Designing a minibinder for a CMP/dCMP-type deaminase

The binder covers a surface formed by a helix near the N-terminus of a CMP/dCMP-type deaminase domain-containing protein, together with a strand and loop near its C-terminus. All structures and binding effects described here are computed estimates that only experiments could confirm.

Target sequence: MADETIVLNQLDEARLARQLKWDRRFLEIAQKVADWSKDPSTKVGTIIIDRNNRLVSTGYNGFPQGVLDLPERYNDRNAKYSMIIHSELNAIIFAKRDLRGYTLYSYPLQPCDRCAGPIIQTGIKRCVAPPCPPDKDTRWQKSFQVAQTMFKEAGVRLDLIELSPKYLGGISA

Starting binder, 66 residues: MSEQRKNVMRGMVIYLVEEGFSKKKAKRIVKKYAKKLEKVGDDNEFRQKMYAKLGRIIKELQEEQQ

In silico complex, binder last:
Amino acid sequence: MADETIVLNQLDEARLARQLKWDRRFLEIAQKVADWSKDPSTKVGTIIIDRNNRLVSTGYNGFPQGVLDLPERYNDRNAKYSMIIHSELNAIIFAKRDLRGYTLYSYPLQPCDRCAGPIIQTGIKRCVAPPCPPDKDTRWQKSFQVAQTMFKEAGVRLDLIELSPKYLGGISA
Amino acid sequence: MSEQRKNVMRGMVIYLVEEGFSKKKAKRIVKKYAKKLEKVGDDNEFRQKMYAKLGRIIKELQEEQQ
Repeated sequence: MADETIVLNQLDEARLARQLKWDRRFLEIAQKVADWSKDPSTKVGTIIIDRNNRLVSTGYNGFPQGVLDLPERYNDRNAKYSMIIHSELNAIIFAKRDLRGYTLYSYPLQPCDRCAGPIIQTGIKRCVAPPCPPDKDTRWQKSFQVAQTMFKEAGVRLDLIELSPKYLGGISA
Repeated sequence: MSEQRKNVMRGMVIYLVEEGFSKKKAKRIVKKYAKKLEKVGDDNEFRQKMYAKLGRIIKELQEEQQ
């Protein structure tokens, strides 16, 4: 019942293989976008893909445009937490278009609970990210569980796809 | 095994073969990981957990082919 209402067509094996191929490619692009972040400890990148596999937006975590990127702000947890904009929100805002039915890719982590709400409200139908590493802080794990619950209830498909261990470098606590 | 789970397993093997891995070895290793998830009742959860293991599956294949 629930599987039928998630608008999940039964995919044949060839379509699933092609989807995995494109998902890996798009996660690699999100990884490259993450490298542009000036956050020295946590670099996150997001891309948004339309229904025809075209890239329509990118975003990385950072301070809003015009807010000074002073290194001491990135090294001060309170200042950073207050000023930082998540990569997902930046990608949504910079898209400047209707996102209904689109797919969001984030790297190296899935959207958190704070970003899940905005993602749902855009009409994005699918999110793709690597799984959370098992050694992450329990606060991260709880946030991701809340986001997963929100996505499931709203009918947003979340696929956690592990890249090769060679591609998982750069995640920092 | 449900048709959805069979499609996930076969799709992963096709993907791995296109990445240059042996079909025989890819089938064996994909089946190994799928067996660890045989008690998962929800087909979507099965797919998600199999996808979450793709990097480990690739690493194991790389090690066997070296």

The binder's first helix lies against the target helix around E13, A17, L20 and R24, while its third helix meets the target stretch from R157 to E162. Replacements always refer to the binder. Each variant is made from, and compared with, the incumbent, meaning the best design so far.

What does D42Q/K53E do to the starting design?

Prediction: It ranks far worse, and no reliable complex emerges. Binder D42, in a loop, has no lasting contact with the target, while K53, in the third helix, only grazes target E162. A glutamate there may repel E162, although the two replacements cannot be judged separately.

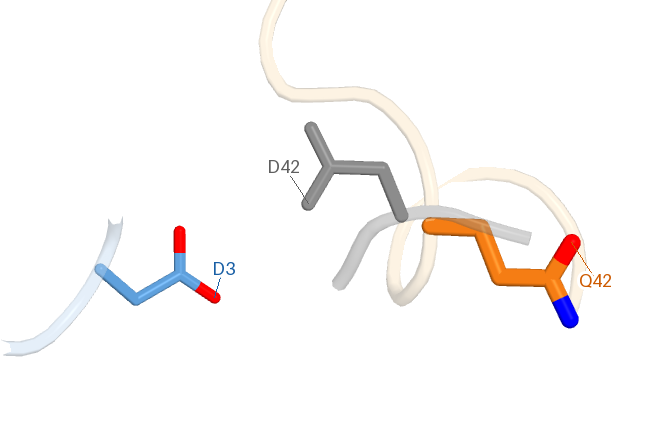
D42Q near target D3, with the old side chain in gray, the new one in orange and target residues in blue. Only one of the repeated predictions is pictured each time, with dashes for its possible hydrogen bonds; the description keeps to bonds found in a majority of the models.

How does Y15L/Y51E fare?

Prediction: The calculation strongly disfavors it and cannot place the binder with confidence. Binder Y15, in the first helix, rests against target A17, L20 and K21 and hydrogen-bonds to R24, a bond that a leucine side chain cannot make. Binder Y51, in the third helix, covers target L20 and I161, greasy neighbors that probably suit a charged glutamate poorly.

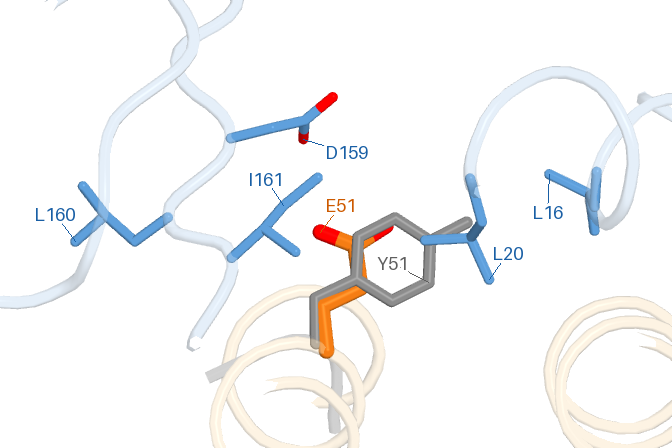
Y51E among target L16, L20, D159, L160 and I161.

What follows from R47N/K53R, both in the third helix?

Prediction: Predicted affinity falls sharply, and the binding arrangement becomes uncertain. Binder R47 sits close to the like-charged target R157 but forms a salt bridge with target D159. Asparagine is shorter and neutral, so losing that bridge may outweigh any relief from repulsion. K53R keeps its charge, and its share of the loss is unknown.

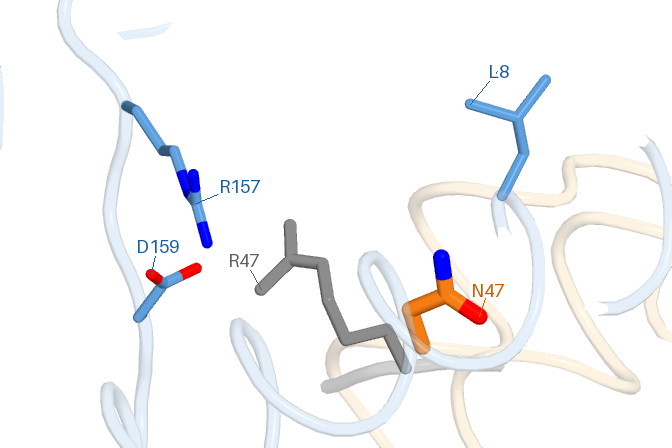
R47N beside target L8, R157 and D159.

Within the first helix, what is the effect of M12Q/I14V?

Prediction: This variant is expected to be a much weaker binder, with no dependable docking. Binder I14 leans on target E13 and A17, and M12 just brushes target L20. Shortening one side chain and making the other polar plausibly erodes the nonpolar face that this helix presents.

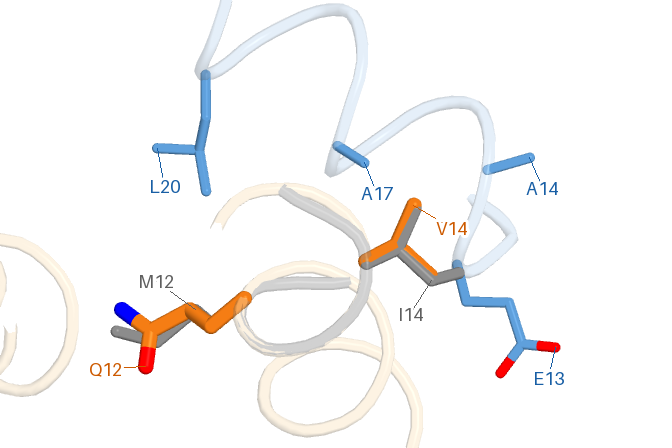
M12Q and I14V facing target E13, A14, A17 and L20.

Where does N7I/Y51L rank?

Prediction: It ranks far better and becomes the incumbent. Binder N7, in the first helix, hydrogen-bonds to the backbone of target L11, whereas isoleucine lies against target N9, D12 and E13. Leucine at binder position 51 keeps the contact with target L20 but gives up those with I161 and E162. Some other contacts lapse too, including the hydrogen bond from binder Y15 to target R24. Aliphatic side chains may simply fit these sites more comfortably, but the gain belongs to the pair.

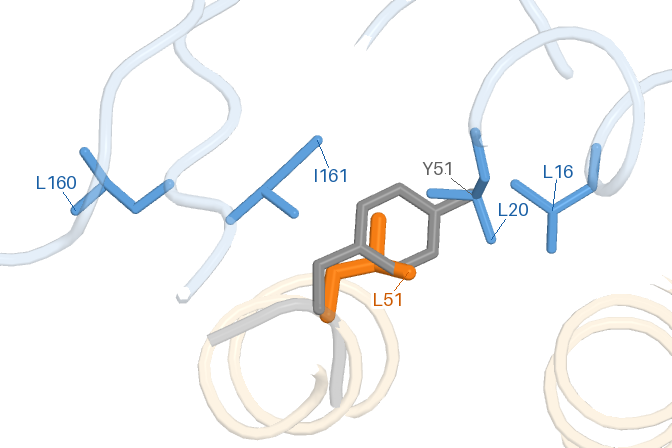
Y51L among target L16, L20, L160 and I161.

What happens with I7N/L51F?

Prediction: It is heavily disfavored by the calculation. The restored asparagine hardly reaches target D12 and E13. Phenylalanine touches target L16 and I161 as well as L20, yet the binder moves and its E19 loses a salt bridge to target R24. The ring may be awkward here, or the isoleucine may be missed. Either way, touching more residues does not guarantee a better design.

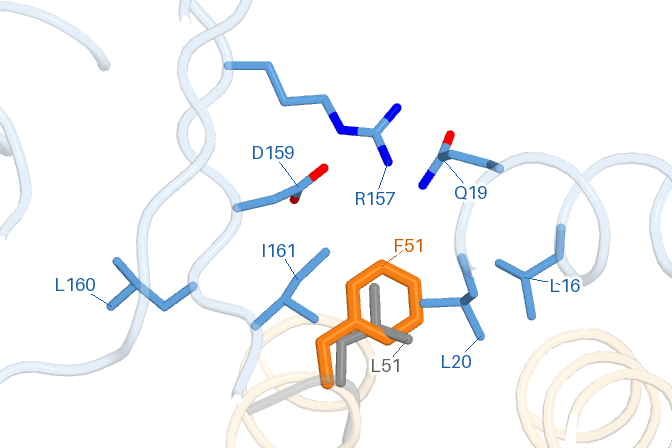
L51F surrounded by target L16, Q19, L20, D159 and I161.

How does the first helix respond to I7M/R10T/M12Q?

Prediction: Predicted affinity drops steeply, leaving no trustworthy model of the complex. Threonine cannot reproduce the salt bridge from binder R10 to target E13, and flexible methionine may sit less snugly than isoleucine against target N9, D12 and E13. M12Q again accompanies a loss, though never on its own.

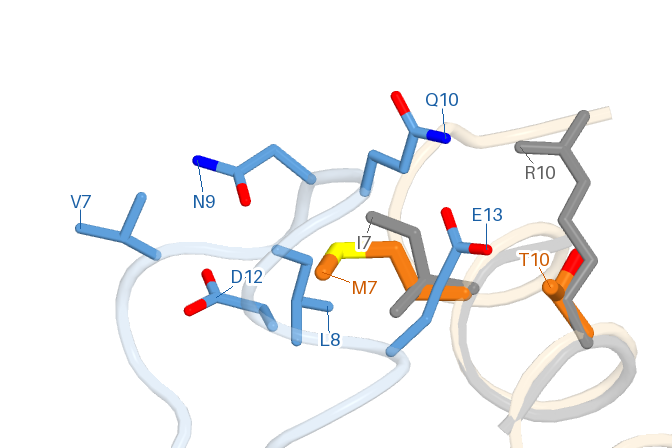
I7M and R10T near target N9, D12 and E13.

What is expected of E19A/A52L/K59E?

Prediction: Much weaker binding is expected, and the binder's position is unresolved. E19A removes the acid that pairs with target R24. Binder A52, in the third helix, makes a backbone hydrogen bond with target L160, an approach so close that leucine may not fit. Binder K59 has no persistent partner on the target.

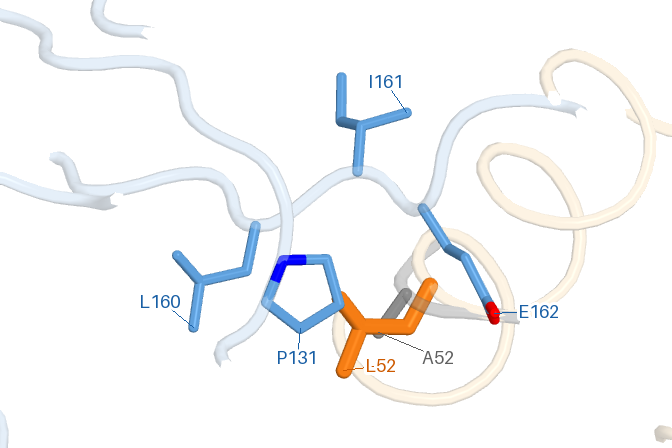
A52L beside target P131, L160, I161 and E162.

How does I7Y/G55I compare with the incumbent?

Prediction: The pair ranks far worse and yields no credible docked structure. Binder G55, in the third helix, hydrogen-bonds backbone to backbone with target E162, and a branched side chain could force the chains apart. Tyrosine at binder position 7 may also be too bulky for the spot beside target D12 and E13.

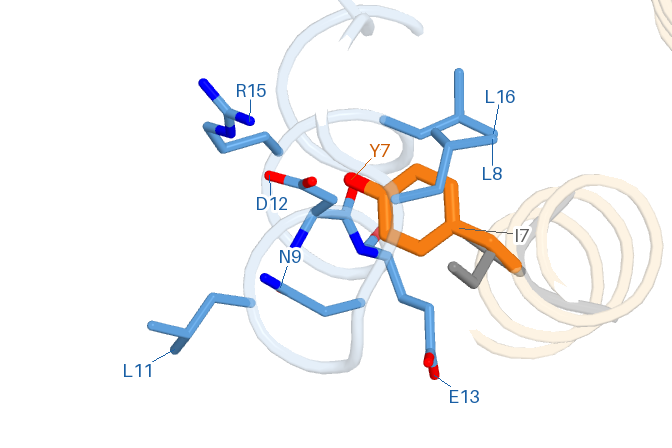
I7Y next to target N9, L11, D12, E13 and L16.

What does the calculation make of Q4E/G11A/R47M?

Prediction: It disfavors the variant by a wide margin and settles on no convincing complex. Methionine cannot keep binder R47's salt bridge to target D159, which is one plausible cause. In the binder's first helix, Q4 makes no regular contact, while G11 skims target E13, L16 and A17, where an added methyl group could alter the spacing.

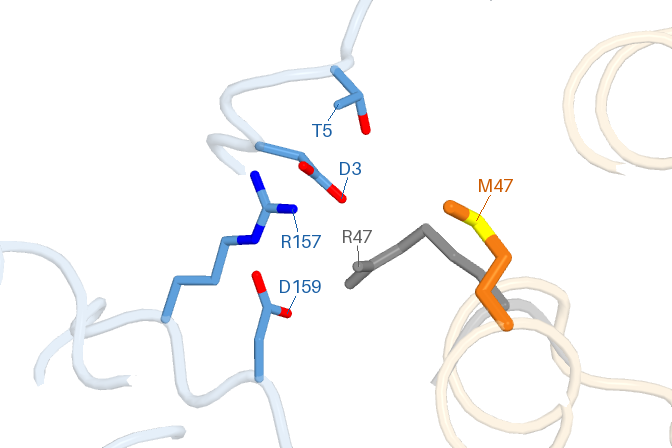
R47M near target D3, T5, R157 and D159.

And what of G11A/R47Y/Q62K?

Prediction: Predicted affinity is essentially unchanged, so the incumbent stays. Tyrosine lies against target L8, L16, R157 and D159 and hydrogen-bonds to Q19 and D159, perhaps making up for the lost salt bridge. The new alanine presses on target E13, L16 and A17, while binder position 62 remains unengaged. As the binder repositions, its Y15 leaves target A17 and its L54 leaves target L20, so gains and losses may cancel.

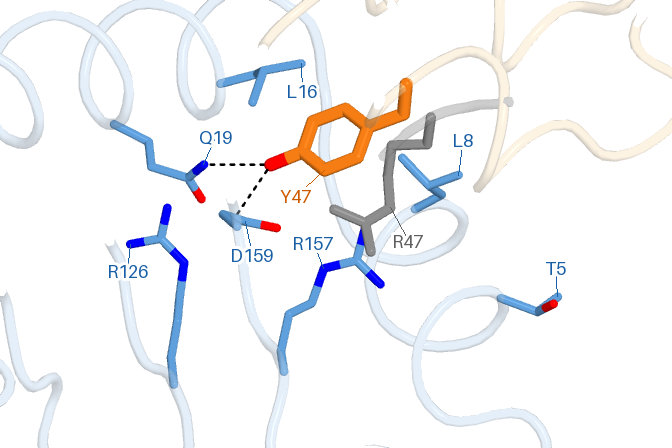
R47Y among target L8, L16, Q19, R157 and D159.

How does L37A/K49L/I58A turn out?

Prediction: It is favored by the calculation and takes over as incumbent. Binder positions 37, in the second helix, and 49, in the third, stay clear of the target. Binder I58 scarcely meets target S164, yet the smaller alanine settles against it. Binder L51 regains target I161, A52 regains target P131, and R56 adds a backbone hydrogen bond to target E162. Less bulk may let the third helix sit closer, though the other two replacements could contribute through the fold.

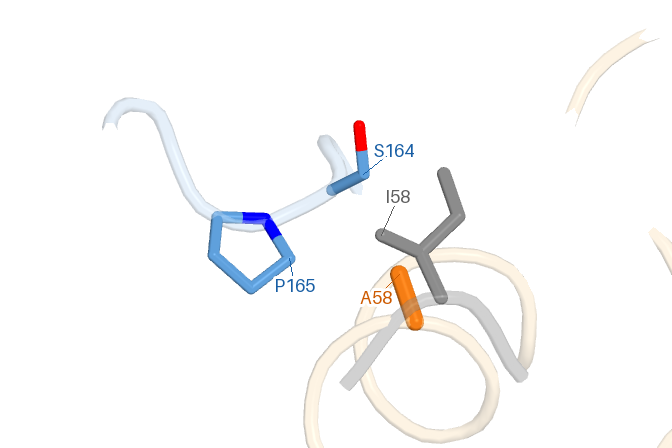
I58A beside target S164 and P165.

What comes of F21M/A52L/K59L?

Prediction: It ranks far worse, and the binder docks in a different way altogether. Binder residue 52 abandons target P131 and L160 for target L55, V56, S57 and F94, and the new leucine at 59 meets target F26. Binder loop position 21 touches the target in neither design. Both variants carrying A52L lose the original arrangement, which suggests that the site lacks room for leucine.

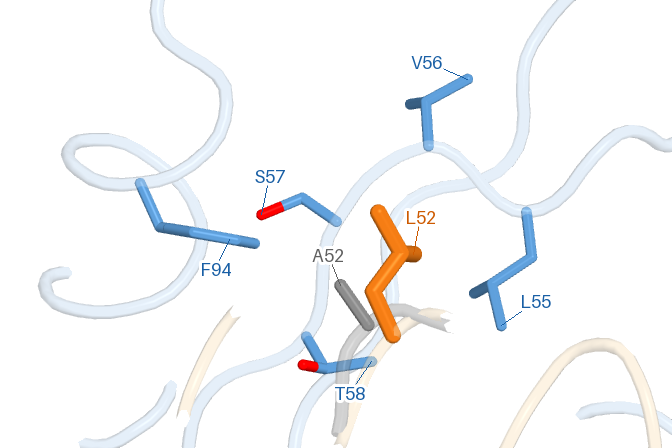
A52L with target L55, V56, S57, T58 and F94.

Does V8W/Q65I change the ranking?

Prediction: The variant ranks worse. In the first helix, tryptophan contacts target L16 just as valine does, and binder position 65 stays away from the target. Some contacts appear elsewhere, such as binder K59 with target Y167, but binder L51 loses target L20 and A52 loses target P131. The large ring may nudge the binder out of its seat.

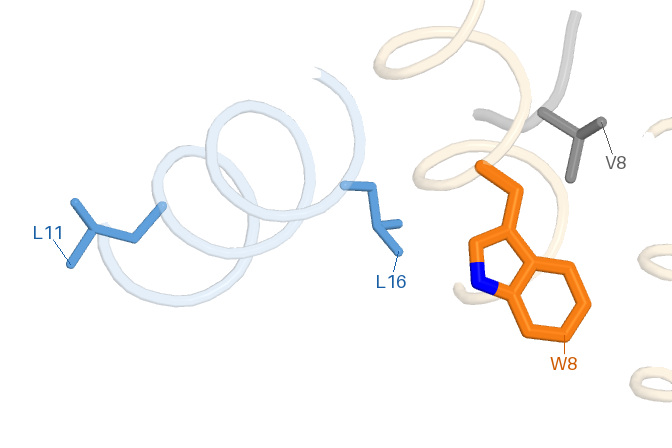
V8W next to target L11 and L16.

What is the outcome for G11A/R47K?

Prediction: A weaker binder is expected. Lysine touches target L16 and remains near the like-charged R157, but loses the salt bridge to D159, so positive charge alone does not seem to be enough. Alanine again meets target E13, L16 and A17. Meanwhile, binder Y15 parts from target A17, and binder R56 loses its salt bridge to target E162.

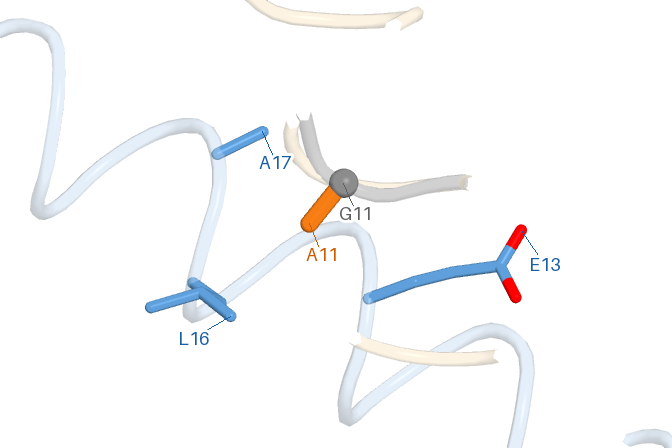
G11A facing target E13, L16 and A17.

How does G11A/Q66N perform?

Prediction: Predicted affinity falls. The binder's terminal residue 66 is out of contact in both forms, making G11A the likelier cause. Alanine fills the space against target E13, L16 and A17, but binder Y15 again loses target A17, and L54 loses target L20. The methyl group may act as a wedge, at a cost that new contacts with target R24 and Y167 do not repay.

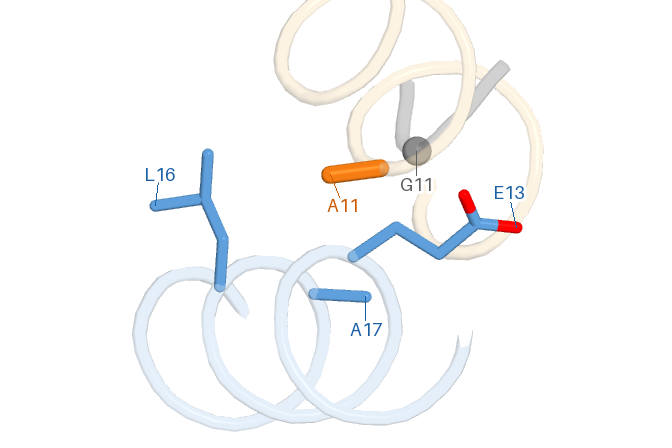
G11A alongside target E13, L16 and A17.

What results from I7T/F21G?

Prediction: This variant ranks better and is the new incumbent. Threonine, branched like isoleucine but smaller and more polar, keeps the contacts with target D12 and E13. Binder F21 has no stable target partner, whereas glycine lightly touches target L168. Binder L16 now rests on L168, E19 forms a backbone hydrogen bond with it, and Y15 regains its bond to target R24. Removing the ring may make room for the target's C-terminal loop, although neither replacement is tested alone.

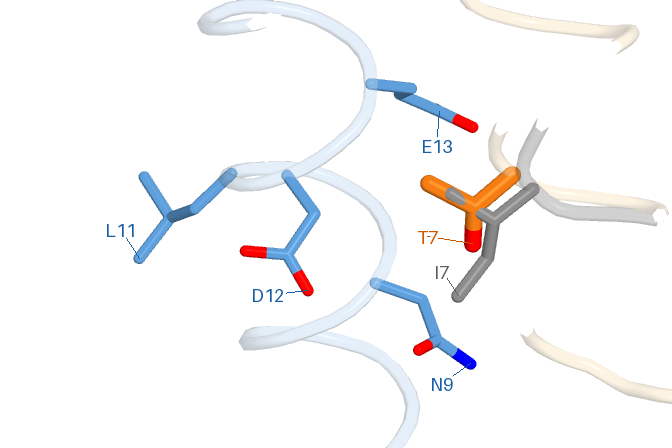
I7T beside target N9, L11, D12 and E13.

What does Y15R/K53Y bring?

Prediction: Predicted affinity falls a long way. Arginine still lies along target A17, L20 and K21, but it loses tyrosine's hydrogen bonds to target R24 and S164 and puts a positive charge beside R24. Binder L16 and E19 also let go of target L168. Position 53 only grazes target E162 with either side chain, so Y15R is the more likely source of the loss.

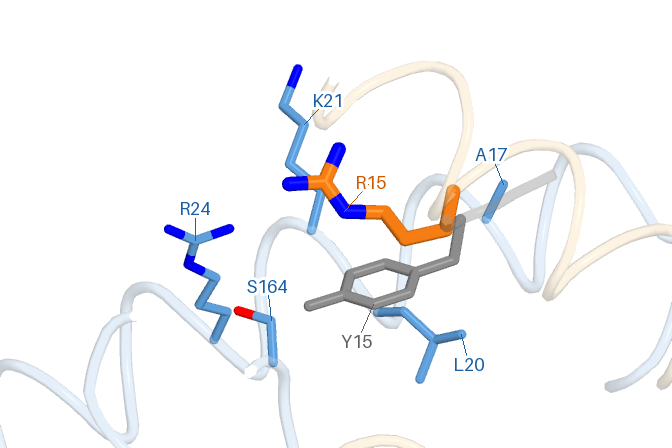
Y15R among target A17, L20, K21, R24 and S164.

The best design overall carries N7T/F21G/L37A/K49L/Y51L/I58A. It ranks far better than the starting binder, and its interface is modelled with confidence.

Its sequence: MSEQRKTVMRGMVIYLVEEGGSKKKAKRIVKKYAKKAEKVGDDNEFRQLMLAKLGRIAKELQEEQQ

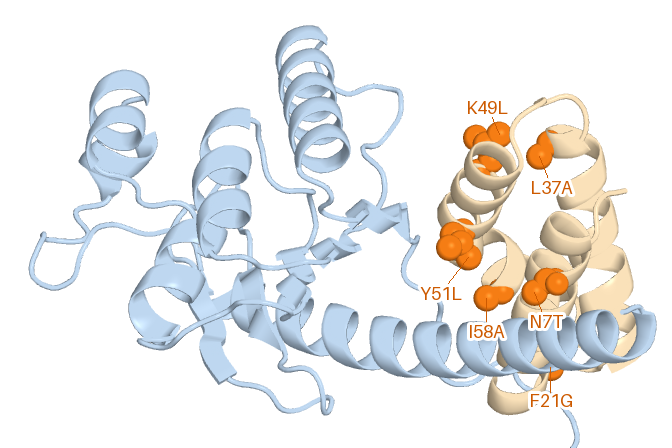
The whole final complex, with the target in pale blue, the binder in pale orange and side chains that differ from the start as orange spheres.

Because replacements come in groups, what this target wants from a binder is inferred from patterns. On the binder's first helix, the predictions favor a compact branched residue at 7 against target D12 and E13, R10 and I14 beside target E13, and glycine at 11. They favor tyrosine at 15, which combines nonpolar contact with hydrogen bonding, and an acid at 19 to pair with target R24. Glycine at binder position 21 accompanies added contact with target L168.

On the binder's third helix, the predictions favor leucine at 51 against target L20 and I161, and small residues at 52, 55 and 58, where the helix runs close to the target's strand and loop. Binder R56 pairs with target E162. Binder position 47 appears to need a side chain that bonds to target D159, whether arginine or, in one evenly ranked variant, tyrosine. The changes to avoid, by these calculations, are added bulk at binder positions 11, 52 and 55, a charge at 51, a positive charge facing target R24, and removal of a salt bridge with nothing to take its place.